Biochemist: The target is a DUF2845 domain-containing protein from Colwelliaceae.

Target sequence: MMKYTLVTLCVLALWTESIAAAERERATIRCKGGHVRGGMEKFKVMSICGTPLDSDVVSGADQVKVEKLLYKLKKSPSAPLIIFTFKGGRLFSIVESS

Starting minibinder: DKQEEVRNFLRSGKNLYRGLRSNNQLEILIFLLKVILKRAVKAGAPVRDMAQFIALAEALLLRARTKDQAARIRELIRRGEIFFQQQEQKQQQ

All structures and binding outcomes discussed here are computed, not measured.

What does the binder edit N24T do?

Structural biologist: N24, on helix 2, rests against target F92 and hydrogen-bonds to S93. The variant ranks far lower. Threonine finds no steady contact, perhaps because it lacks the reach and geometry of asparagine's amide.

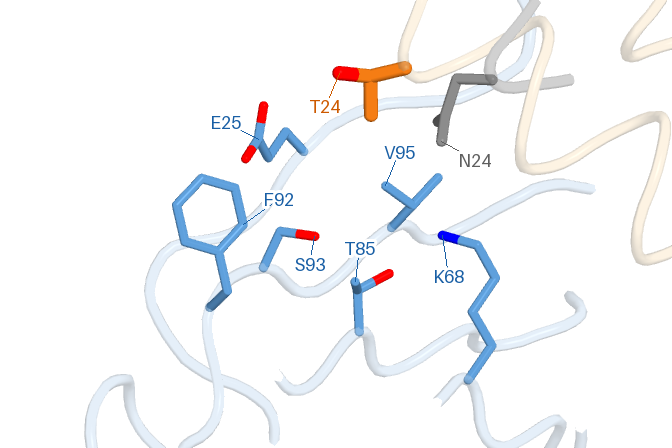
N24T, with the old side chain gray, the new one orange, and target residues including F92 and S93 blue. Dashes in these pictures mark polar contacts in a single prediction; the text follows the consensus of the predictions, so the two can differ.

Biochemist: What about N24Q with R21Y?

Structural biologist: Loop residue R21 has no steady partner, while N24 meets target F92 and S93. The pair is predicted to impair binding greatly. In a different pose, Y21 only grazes target E17, and Q24 brushes target E25, S93 and V95. Position 24 may need asparagine's exact length, though either edit could be responsible.

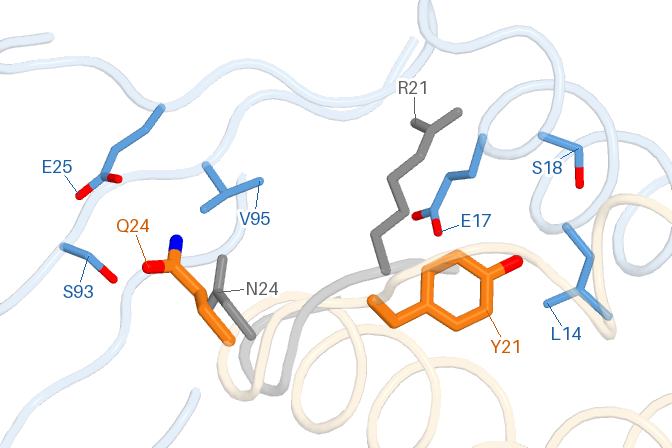
N24Q and R21Y near target E17, E25 and S93, with the old binder laid onto the new pose.

Biochemist: And G13A, in helix 1?

Structural biologist: G13 makes no steady target contact. The edit ranks higher and enters the working design. Alanine makes none either, so contacts don't explain the gain. It may steady the helix, since it favors helical structure more than flexible glycine does.

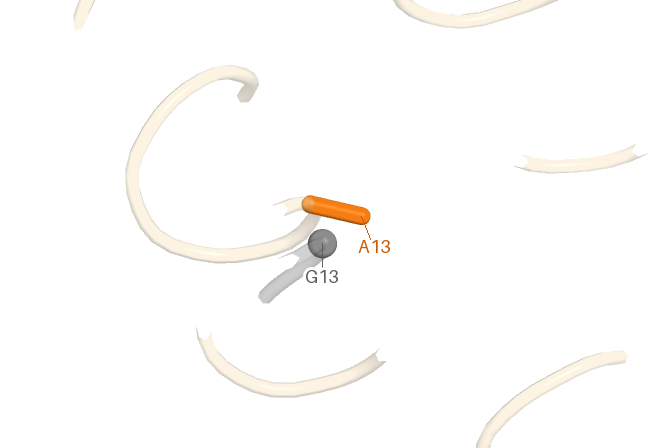
G13A, with no target residue close enough to be drawn.

Biochemist: How does F9D fare?

Structural biologist: F9, on helix 1, lies against target L70 and L81. By the model, this variant is far less likely to bind. No reliable pose emerges, probably because burying a charge against leucines costs aspartate its water without offering a polar partner.

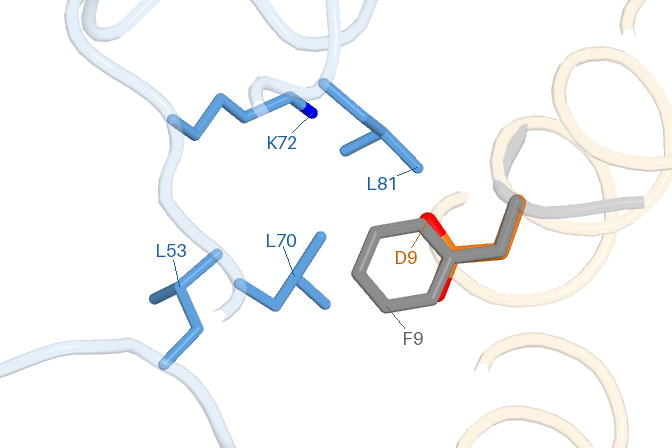
F9D near target L70 and L81, with the variant laid onto the earlier pose.

Biochemist: Suppose helix 2 takes I28L and F31Y?

Structural biologist: I28 touches target K68, I83 and V95, and F31 spans target S55, D56, K68, L69, L70 and I83. The result is far inferior by the score and has no dependable pose. Leucine's different branching or tyrosine's hydroxyl may disturb the fit against these strands.

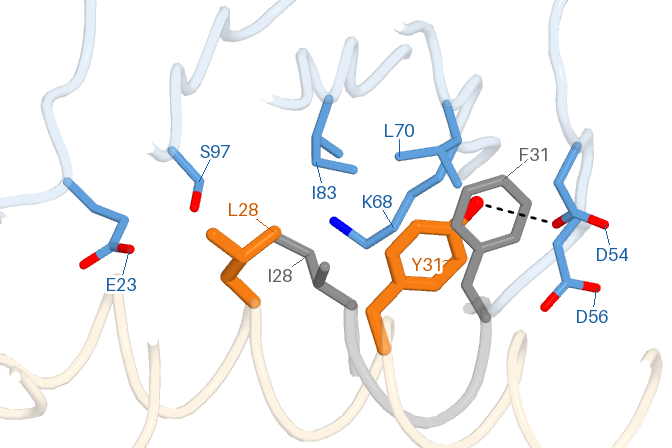
I28L and F31Y near target D56, K68, L70 and I83.

Biochemist: What comes of S12N with L32V?

Structural biologist: S12, on helix 1, contacts target L81 and S97, its backbone hydrogen-bonding to the latter. L32, on helix 2, meets target I83. This round ranks much lower. Both new residues touch target L81, while binder N24 loses target F92. Valine's shorter reach and weaker helix preference may matter, but neither edit is isolated.

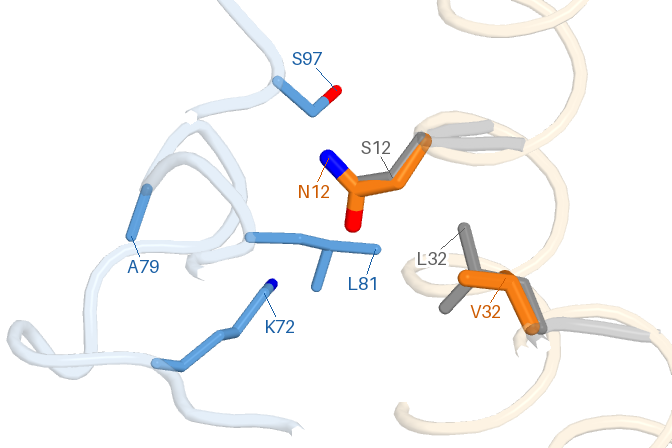
S12N and L32V near target L81 and S97, with the old binder laid onto the new pose.

Biochemist: And F31M with K38R?

Structural biologist: F31 covers the target strands, and K38, further along helix 2, forms a salt bridge with target D54. Predicted binding is severely impaired. M31 reaches a similar patch and R38 keeps the bridge, but the pose shifts and binder F9 leaves target L70 and L81. A flat aromatic ring may seat the helix better than flexible methionine, although K38R could contribute.

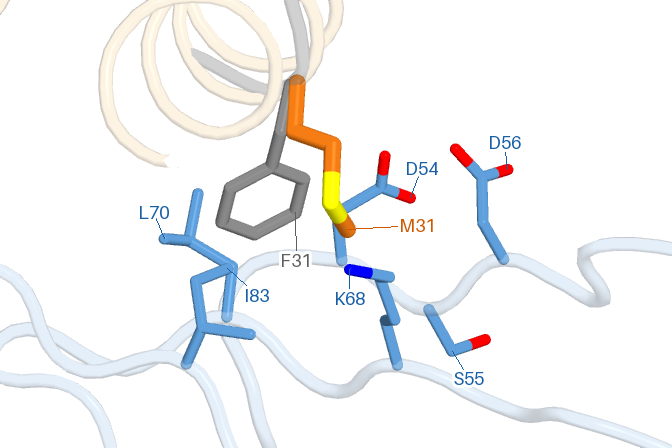
F31M near target D56, K68 and L70, with the old binder laid onto the new pose.

Biochemist: What does R11Y do alone?

Structural biologist: In the working design, R11 on helix 1 just skims target S78 and S98. The edit ranks lower. Tyrosine does settle against target S98, so contacts offer little explanation. Arginine's charge may better suit this edge of the interface.

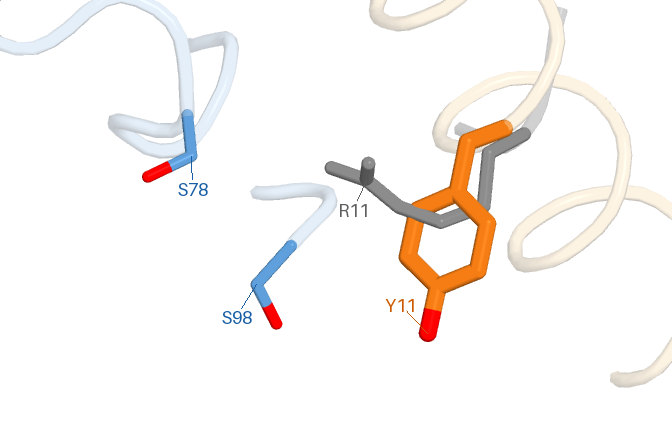
R11Y beside target S78 and S98.

Biochemist: How about F9Y with N15L?

Structural biologist: F9 sits on target L70 and L81, and N15, on the same helix, hydrogen-bonds to the backbone of target S98. The model makes this pair much less likely to bind. The binder shifts, putting Y9 against target L53 and L15 against target P77 and S78. Either the added hydroxyl or the lost amide could dislodge helix 1.

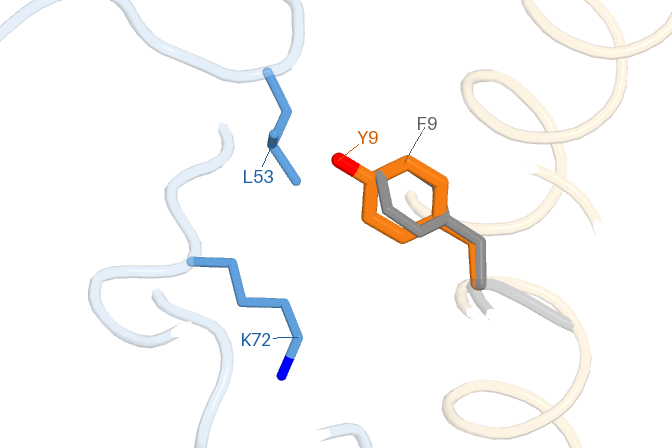
F9Y near target L53 and K72, with the old binder laid onto the new pose.

Biochemist: And F9Y with R11L?

Structural biologist: F9 has those same leucine contacts, and R11 lightly touches target S78 and S98. By the score, the variant is far inferior. Y9 keeps only target L81, and L11 has no steady partner. Both rounds with Y9 lose its contact with target L70, hinting that a hydroxyl fits poorly there.

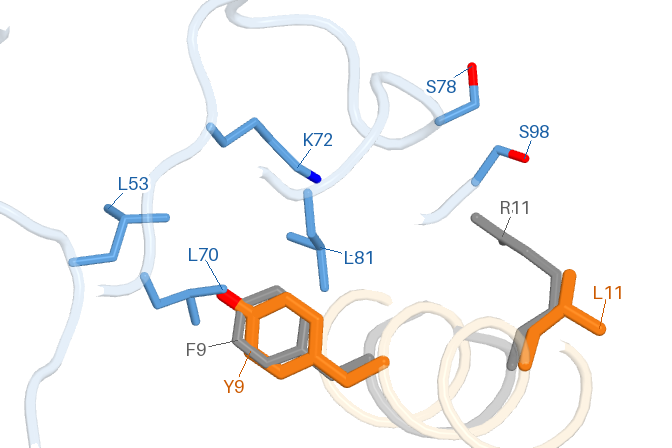
F9Y and R11L near target L70, S78, L81 and S98.

Biochemist: What happens with R11F and E27T?

Structural biologist: Both sites are peripheral: R11 grazes target S78 and S98, and E27, on helix 2, grazes target V58 and K68. The combination ranks far lower. F11 leans on target S98 and T27 hydrogen-bonds to target K68, while binder S12 loses its close fit against target S97. These changes hardly explain so large a drop.

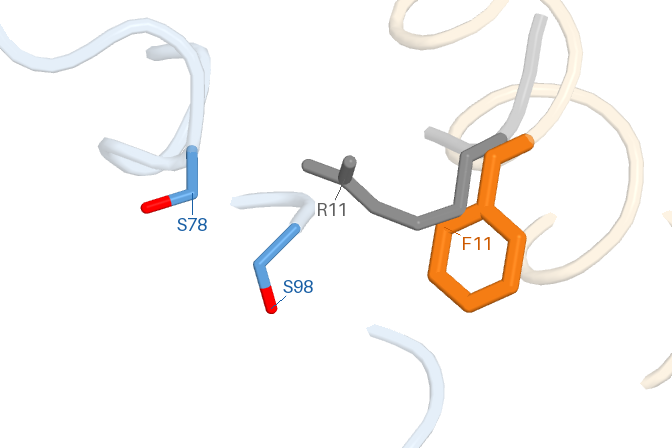
R11F beside target S78 and S98.

Biochemist: What about S12E plus I28K?

Structural biologist: S12 adjoins target L81 and S97, and I28 meets target K68, I83 and V95. The edits are predicted to impair binding sharply, leaving no convincing pose. Both bring charge near hydrophobic surface, and the lysine may also repel target K68.

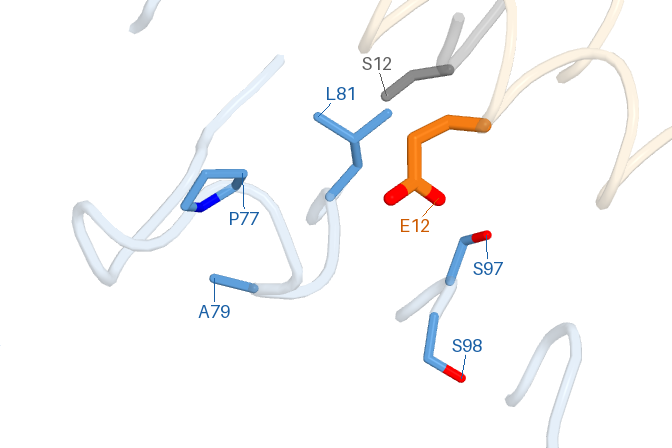
S12E near target L81, S97 and S98.

Biochemist: And F9W with N15H?

Structural biologist: These replace the ring on target L70 and L81 and the amide bonded to target S98. Binding becomes far less likely, by the model, and the placement is uncertain. The bulkier residues may crowd helix 1 off the target.

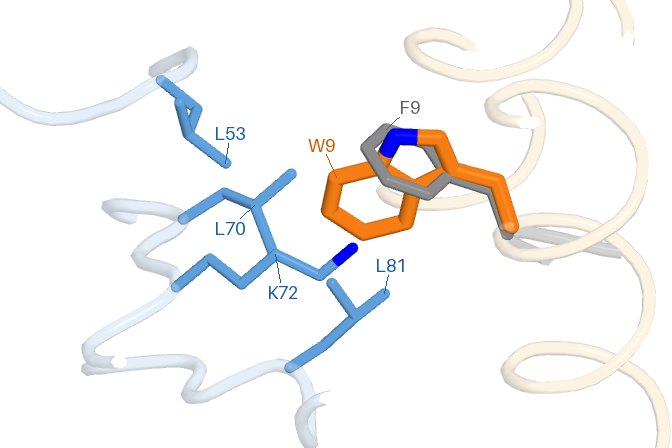
F9W near target L70 and L81, with the variant laid onto the earlier pose.

Biochemist: What if F9L and L32F trade side chains?

Structural biologist: F9 contacts target L70 and L81, and L32 contacts target I83. The swap ranks much lower, with no trustworthy pose. Overall composition is unchanged, which suggests that shape at each site matters beyond hydrophobicity.

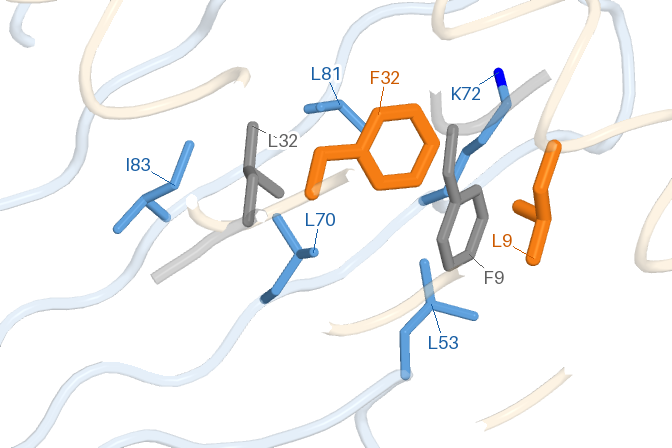
F9L and L32F near target L70, L81 and I83.

Biochemist: How do Q25M and L62K fare?

Structural biologist: Neither Q25 on helix 2 nor L62 on helix 3 steadily touches the target. The pair is predicted to improve binding, and both join G13A in the working design. M25 reaches target V95, plausibly extending the hydrophobic interface. K62 has no steady contact, but could help indirectly.

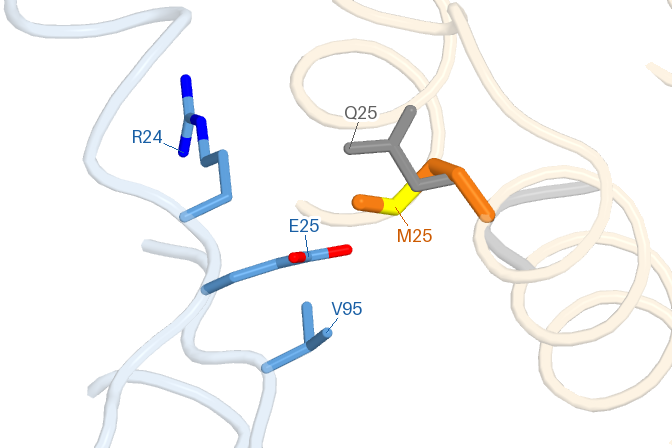
Q25M near target R24, E25 and V95.

Biochemist: And S22R, in the binder's loop?

Structural biologist: S22 only brushes target E25. The edit is inferior by the score. R22 forms a salt bridge with that glutamate, but binder N24 loses target F92 and S93. The bridge may cost more nearby than it gains.

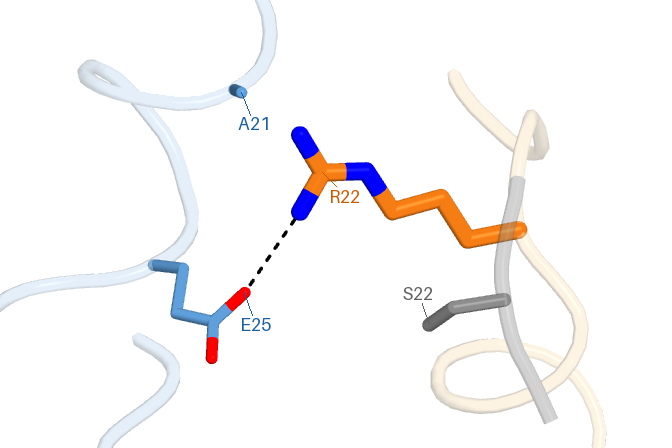
S22R beside target A21 and E25.

Biochemist: What does S12N do alongside I28A?

Structural biologist: S12 lies against target L81 and S97, and I28 against target K68, I83 and V95. This pair ranks higher and is carried into the working design. N12 adds hydrogen bonds to the backbone of target S97 and S98, while A28 still touches target I83 and V95. Since S12N ranks far lower with L32V, its effect may depend on its neighbors. Perhaps the small alanine lets the helices settle where asparagine can make those bonds.

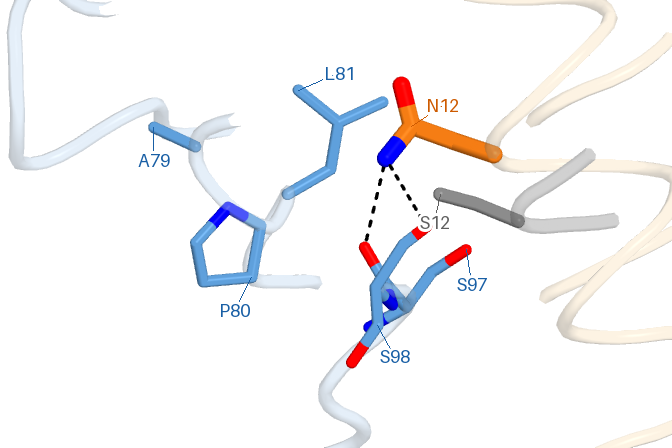
S12N near target L81, S97 and S98.

Biochemist: And F31W?

Structural biologist: F31 still spans target S55, D56, K68, L69, L70 and I83. The variant ranks about the same, so the working design keeps phenylalanine. Tryptophan covers that patch, reaches target D54 and hydrogen-bonds to D56. However, binder K34 and V35 lose packing against target D56 and L70 respectively, which may cancel the gain.

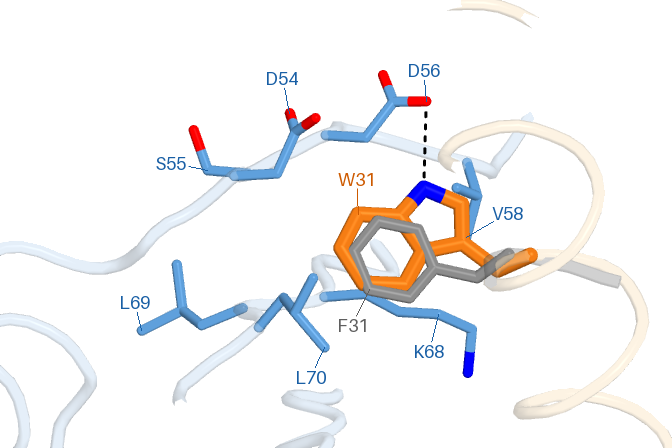
F31W near target D54, D56, K68 and L70.

Biochemist: Which design is best overall?

Structural biologist: The one carrying S12N, G13A, Q25M, I28A and L62K, which ranks far higher than the start.

Its sequence: DKQEEVRNFLRNAKNLYRGLRSNNMLEALIFLLKVILKRAVKAGAPVRDMAQFIALAEALLKRARTKDQAARIRELIRRGEIFFQQQEQKQQQ

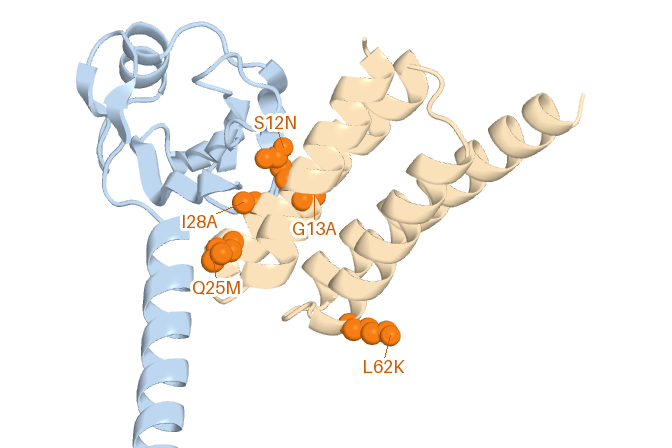
The final complex, with the target pale blue, the binder pale orange, and side chains that differ from the start as orange spheres.

Biochemist: So what does this target want from a binder?

Structural biologist: The predictions favor a closely fitted hydrophobic face over target L70, L81, I83 and V95. On the binder, that means phenylalanine at 9, phenylalanine or tryptophan at 31, and leucine at 32, supported by L16 and V35. Methionine at 25 and alanine at 28 are favored too, though each only as part of a pair. Alanine is preferred to glycine at 13.

Around that face, the favored design uses N12 and N15 to hydrogen-bond to the target's terminal backbone, keeps R11 and N24, and sets K34, K38 and R39 against target D54 and D56. The predictions argue against charge at binder position 9, threonine at 24, tyrosine at 11 and arginine at 22. With less certainty, they also disfavor other replacements for F9 and charges at 12 and 28, beside the hydrophobic face.